The starting design was an antibody Fv modelled against a DUF721 domain-containing protein from Saprospiraceae, lying across two of the target's helical stretches.

Target sequence: MKRNNDQPISEVLKAFSEQTAFKDKLAMKKIETVWLQLYSSLVKDHTTKIYVKQNKVSIYINSSVLKKELLLNKNKILDQMNANLKEFVIEELEFR

Starting design: VH: EVQLVESGGGLVQPGGSLRLSCAASGFTISDYQMDWVRQAPGKGLEWVADVIIFLSITIYNQRFKGRFTLSVDRSKNTLYLQMNSLRAEDTAVYYCARPGDGRPYIEYWGQGTLVTVSS VL: DIQMTQSPSSLSASVGDRVTITCKASQDIDDSLAWYQQKPGKAPKLLIYSADSLQTGVPSRFSGSGSGTDFTLTISSLQPEDFATYYCQQYLGRPLTFGQGTKVEIK

All structures here are computer models, and every binding outcome is a prediction drawn from them, not a measurement. Numbering runs sequentially along each chain rather than by an antibody scheme. HC and LC mark the binder's heavy and light chains, and unmarked residues belong to the target.

CDR-H2 laid hydrophobic side chains against Tyr39, Asn73 and their neighbors, while HC Asp31 formed a salt bridge with Lys76. CDR-H3 reached from Gln37 and Leu38 across to Ala83 and Asn84, and the light chain met Leu36, Gln37 and Ser40. This was the initial working design.

The first mutant combined HC Ile59Tyr with HC Pro104Glu. The isoleucine had rested on Ser40 and Leu42, the proline on Gln37 and Leu38. Estimated affinity was lower than the working design's. The tyrosine made hydrogen bonds around Ser40 and Ser41, but the glutamate only grazed Leu38. The pose shifted and hydrogen bonds to Lys76, Ala83 and Gln37 disappeared, probably outweighing the gains.

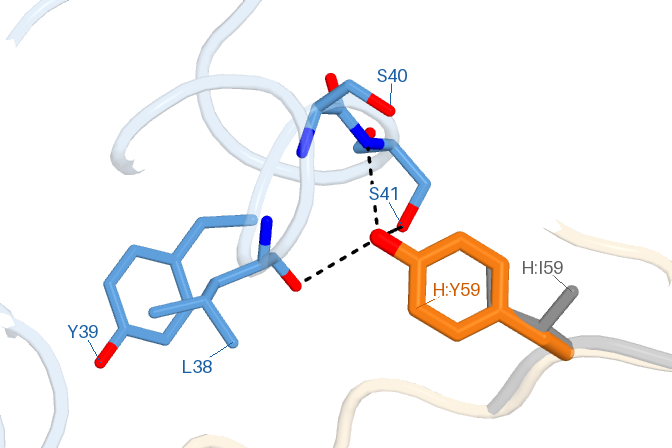
HC Ile59Tyr near Leu38 to Ser41, with the old binder laid onto the new pose (old side chain gray, new one orange, target blue). These views use one predicted model apiece and draw its polar contacts as dashes; some don't hold up in repeat predictions, and the text doesn't count them.

Next came HC Ile52Asp and HC Phe54Leu. Both original residues touched Tyr39, and the phenylalanine also met Asn73 and Lys76. With these changes, the binder was predicted to bind far worse. No reliable pose emerged. Adding a charge beside Tyr39 while removing an aromatic ring may have undermined the hydrophobic patch.

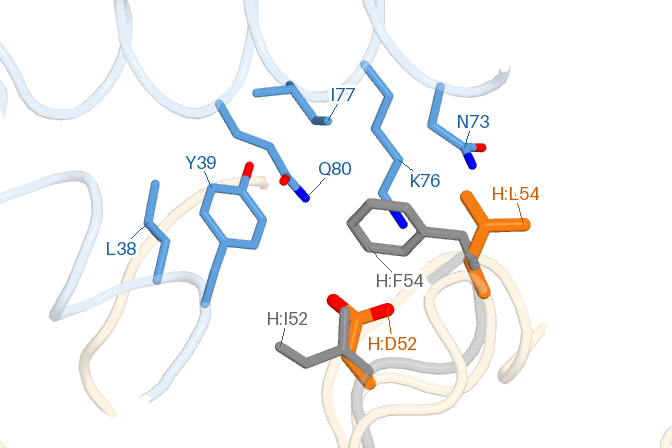
HC Phe54Leu and HC Ile52Asp near Tyr39, Asn73 and Lys76.

HC Phe54Trp altered that same ring, alongside HC Gly102Leu, where the glycine offered only a backbone hydrogen bond to Asn84. In a word, the prediction was better. The tryptophan extended its packing to Ile77, the leucine kept the backbone bond while covering Gln80 and Ala83, and LC Asp31 gained a salt bridge to Lys86. Both larger side chains plausibly buried more surface, though their shares could not be separated. The working design took on both changes.

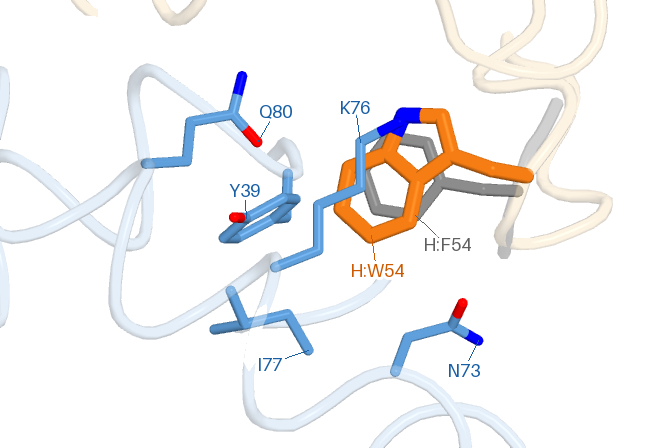
HC Phe54Trp among Tyr39, Asn73, Lys76, Ile77 and Gln80.

HC Tyr32Asp replaced a residue with no steady target contact, and HC Leu55Ile replaced one lying on Tyr39 and Asn73. This mutant's estimated affinity fell far below the working design's. The aspartate just brushed Lys76, and the isoleucine only skimmed Leu66, Glu69 and Leu70. Branching closer to the backbone may have spoiled the fit, or the tyrosine may have been supporting the binder's own loops.

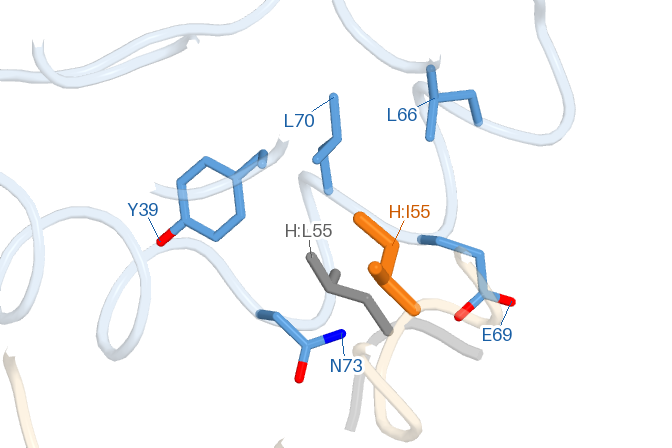
HC Leu55Ile near Tyr39, Leu66, Glu69, Leu70 and Asn73.

HC Leu102Ile changed the side chain covering Gln80 and Ala83, while LC Asp31Thr changed the salt-bridge partner of Lys86. Binding was expected to be much worse with this pair. The isoleucine kept the leucine's contacts, and the threonine hydrogen-bonded to Lys86. Losing the charge pairing may have mattered, but the contacts hardly explain so large a drop.

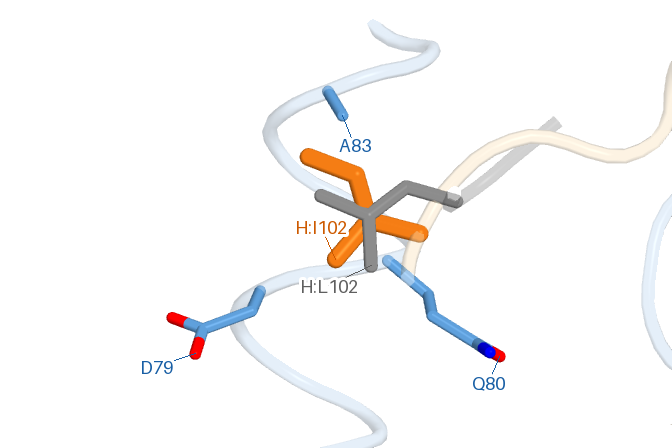
HC Leu102Ile beside Asp79, Gln80 and Ala83.

Another mutant paired HC Trp54Leu with LC Asp31Ile. The tryptophan had spanned Tyr39, Asn73, Lys76 and Ile77, and the aspartate had engaged Lys86. The computed verdict was worse. The leucine stayed on Asn73 and Lys76 but missed Tyr39 and Ile77, and the isoleucine found no steady partner. HC Leu55 picked up Glu69, apparently too little to offset a lost ring and salt bridge.

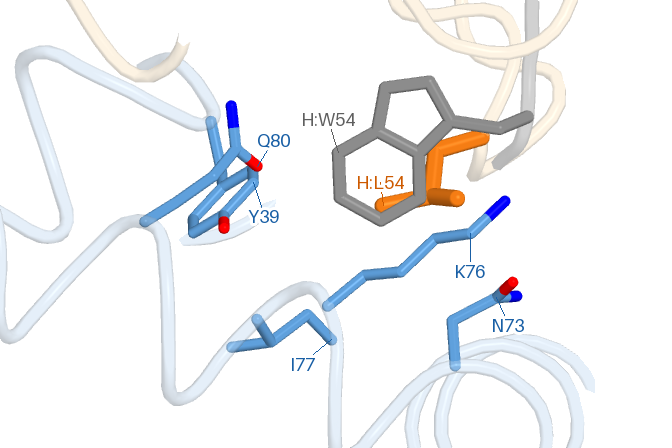
HC Trp54Leu near Tyr39, Asn73, Lys76 and Ile77.

HC Leu55Asn was tried with HC Arg103Lys. The leucine had packed against Tyr39 and Asn73, and the arginine had hydrogen-bonded to Asn84 and the Ala83 backbone. Affinity was estimated to be far lower than the working design's, and the model could not place the binder with confidence. Asparagine brings polarity to a hydrophobic contact, and lysine offers fewer hydrogen-bonding options than arginine, so either could have been responsible.

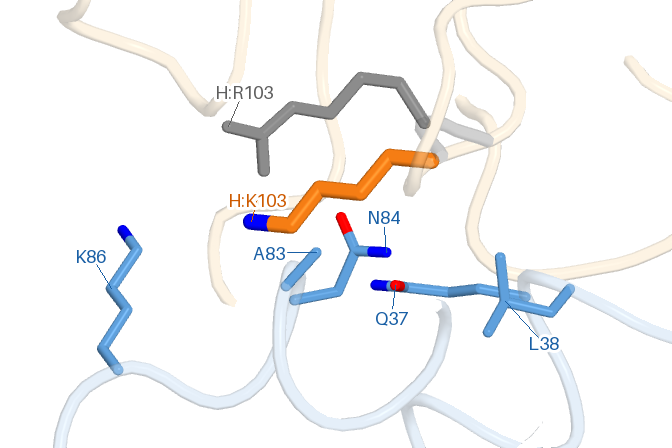
HC Arg103Lys near Ala83, Asn84 and Lys86, with the mutant laid onto the earlier design's pose.

LC Leu92Asp was a single change to the residue resting on Leu36. With it, the binder was predicted to bind worse. The aspartate left Leu36 and made only glancing contact with Thr33 and Gln37. A short, charged side chain probably could not cover this part of the helix as a hydrophobic one did.

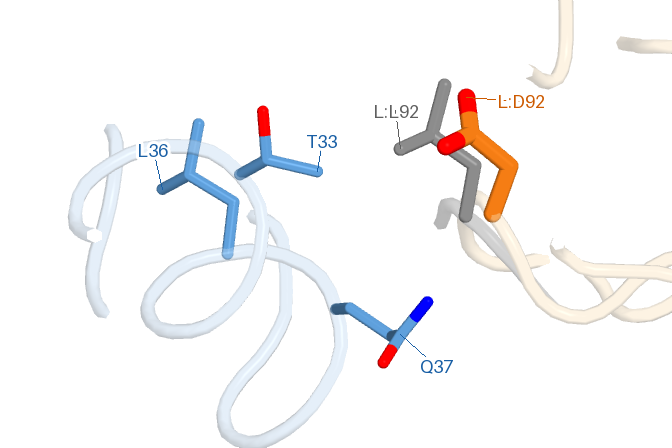
LC Leu92Asp beside Thr33, Leu36 and Gln37.

HC Gln33Ile and HC Pro104Trp both sat near Leu38, which the glutamine brushed and the proline packed against, along with Gln37. The prediction, in short, was far worse. No dependable pose was found. Tryptophan may have been too bulky for the proline's place, though the glutamine's loss could also have mattered.

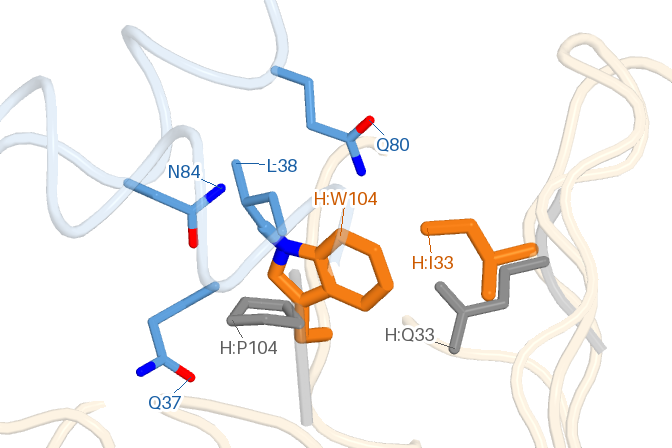
HC Pro104Trp and HC Gln33Ile near Gln37, Leu38, Gln80 and Asn84.

HC Trp54Thr came with LC Arg94His. The tryptophan lay between Tyr39 and the helix carrying Lys76, and the arginine touched Ser40 and hydrogen-bonded to the backbone of Gln37 and Leu38. Estimated affinity was far below the working design's, with no trustworthy pose. Both replacements were shorter and probably could not reach the same partners.

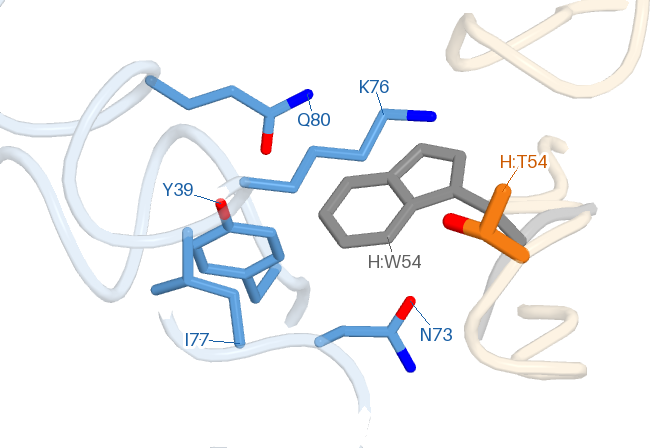
HC Trp54Thr near Tyr39, Asn73, Lys76 and Ile77.

HC Pro104Ile and LC Arg94Gln changed two residues that both met Gln37 and Leu38, the proline by packing and the arginine by hydrogen bonds. Together they were expected to weaken binding. The isoleucine kept the packing and added Asn84, while the glutamine touched only Ser40. The missing hydrogen bonds, or the loss of proline's rigidity, could account for the decline.

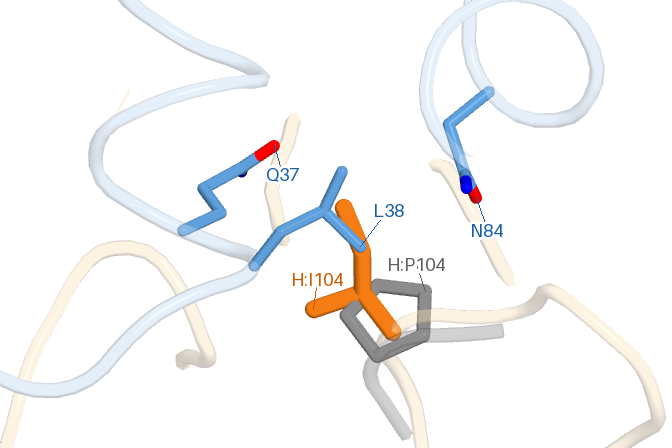
HC Pro104Ile beside Gln37, Leu38 and Asn84.

HC Ile52Thr, on its own, altered a residue packed against Tyr39. The computed outcome came down to two words: far worse. The threonine had no steady target contact, and a new touch between HC Ile59 and Leu42 did not compensate. As with the earlier aspartate here, a smaller, polar side chain seemed a poor partner for the tyrosine ring.

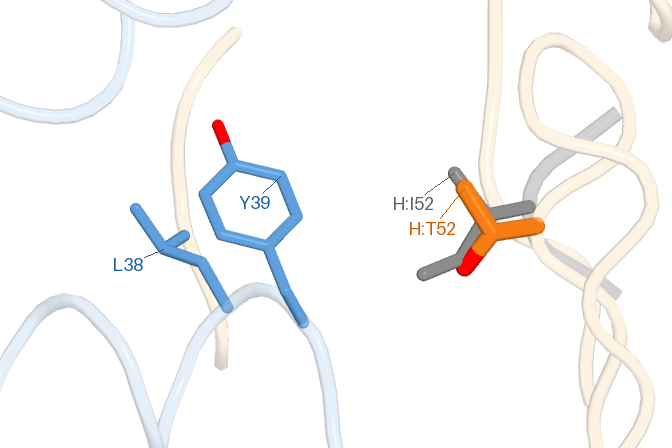
HC Ile52Thr beside Leu38 and Tyr39.

LC Leu92Phe returned to the residue on Leu36. This mutant's estimated affinity was close to the working design's. The phenylalanine packed on Thr33 instead, apparently trading one contact for another. Given the aspartate result, hydrophobic coverage seemed to matter more here than the exact partner. The working design kept its leucine.

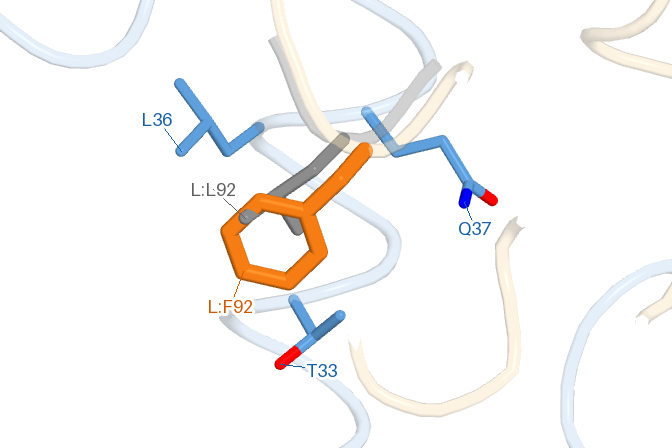
LC Leu92Phe beside Thr33, Leu36 and Gln37.

LC Tyr91His changed a ring that leaned on Gln37. With this change, the binder was predicted to bind better. The histidine hydrogen-bonded to the Gln37 backbone, HC Tyr105 gained a hydrogen bond to the same residue, and HC Leu55 reached Glu69. The smaller ring, with its hydrogen-bonding nitrogens, probably let both chains satisfy Gln37's polar groups. The histidine joined the working design.

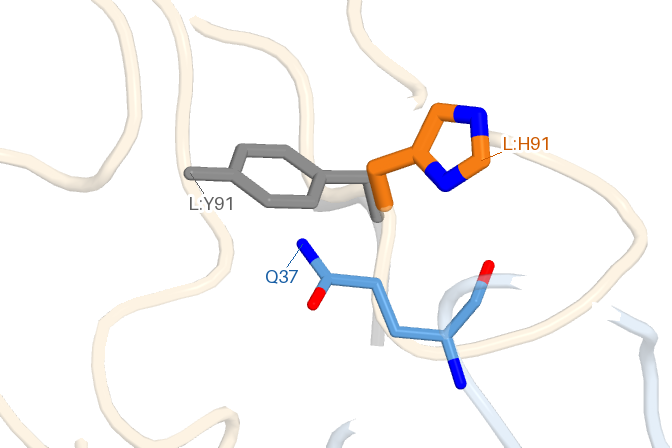
LC Tyr91His next to Gln37.

HC Pro104Ser and LC Arg94Tyr replaced the proline on Gln37 and Leu38 and the arginine on Ser40. Put briefly, the prediction was much worse. The model settled on no convincing pose. Serine may have loosened CDR-H3 and reduced its packing, or the tyrosine may have fitted poorly near Ser40.

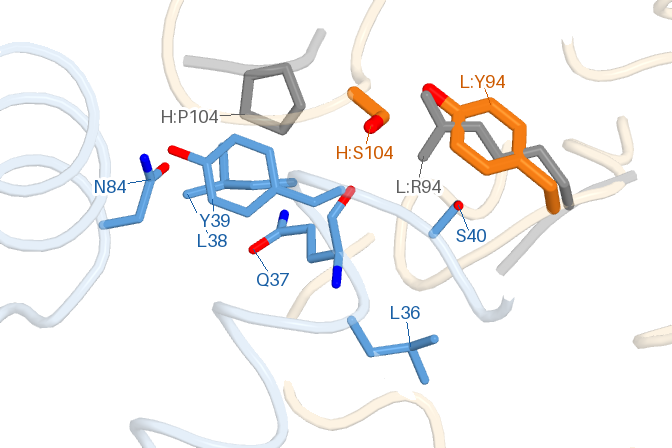
LC Arg94Tyr and HC Pro104Ser near Gln37, Leu38 and Ser40, with the mutant laid onto the earlier design's pose.

LC Asp52Tyr changed a CDR-L2 residue that only just reached Lys86. Estimated affinity was lower than the working design's. The tyrosine both packed against Lys86 and hydrogen-bonded to it, so the contacts do not explain the result. Perhaps a nearby negative charge suited the lysine more than a direct neutral contact did.

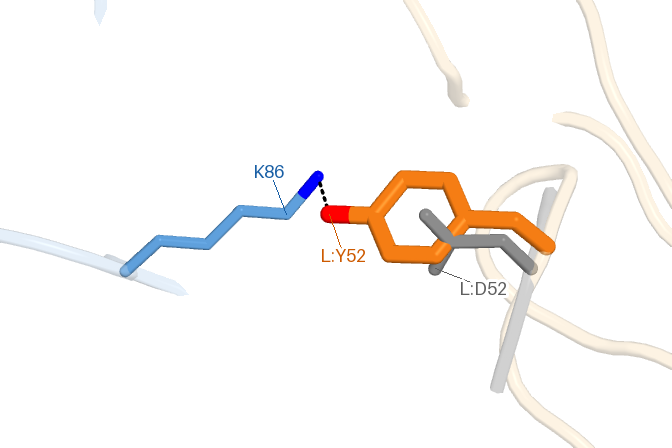
LC Asp52Tyr next to Lys86.

The best design overall carried HC Phe54Trp, HC Gly102Leu and LC Tyr91His. It was predicted to bind far better than the start, with a confidently modelled interface.

Final design: VH: EVQLVESGGGLVQPGGSLRLSCAASGFTISDYQMDWVRQAPGKGLEWVADVIIWLSITIYNQRFKGRFTLSVDRSKNTLYLQMNSLRAEDTAVYYCARPGDLRPYIEYWGQGTLVTVSS VL: DIQMTQSPSSLSASVGDRVTITCKASQDIDDSLAWYQQKPGKAPKLLIYSADSLQTGVPSRFSGSGSGTDFTLTISSLQPEDFATYYCQQHLGRPLTFGQGTKVEIK

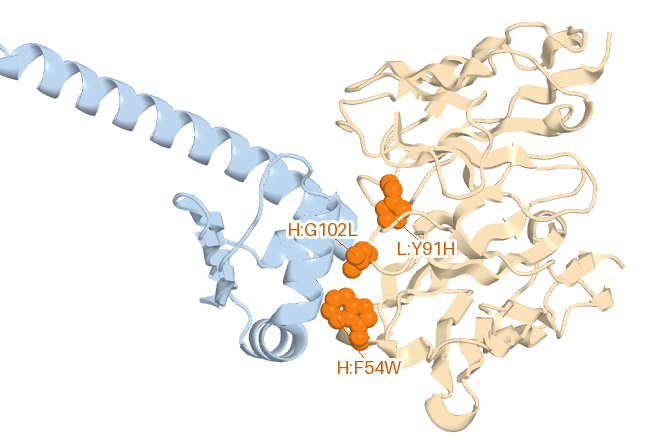
The whole final complex, with the target pale blue, the binder pale orange and the side chains that differ from the start as orange spheres.

For this target, the predictions favor a hydrophobic cluster around Tyr39: isoleucine at HC 52, a large aromatic at HC 54 reaching toward Lys76 and Ile77, and leucine at HC 55. They also favor leucine at HC 102 over Gln80 and Ala83, although it only arrived together with the tryptophan. Gln37 appears to want hydrogen bonds, supplied by LC His91 and HC Tyr105, while LC 92 needs a hydrophobic side chain such as leucine or phenylalanine. Aspartates at LC 30 and LC 31 paired with Lys30 and Lys86 in the final model, which suggests keeping that edge acidic.

The predictions argue against small polar residues facing Tyr39, aspartate at LC 92, and giving up negative charge near Lys86. HC Pro104, HC Arg103 and LC Arg94 also look worth keeping, since every mutant that replaced one was predicted to bind worse, though each carried a second change. Extra contacts alone were no guarantee of better predicted binding.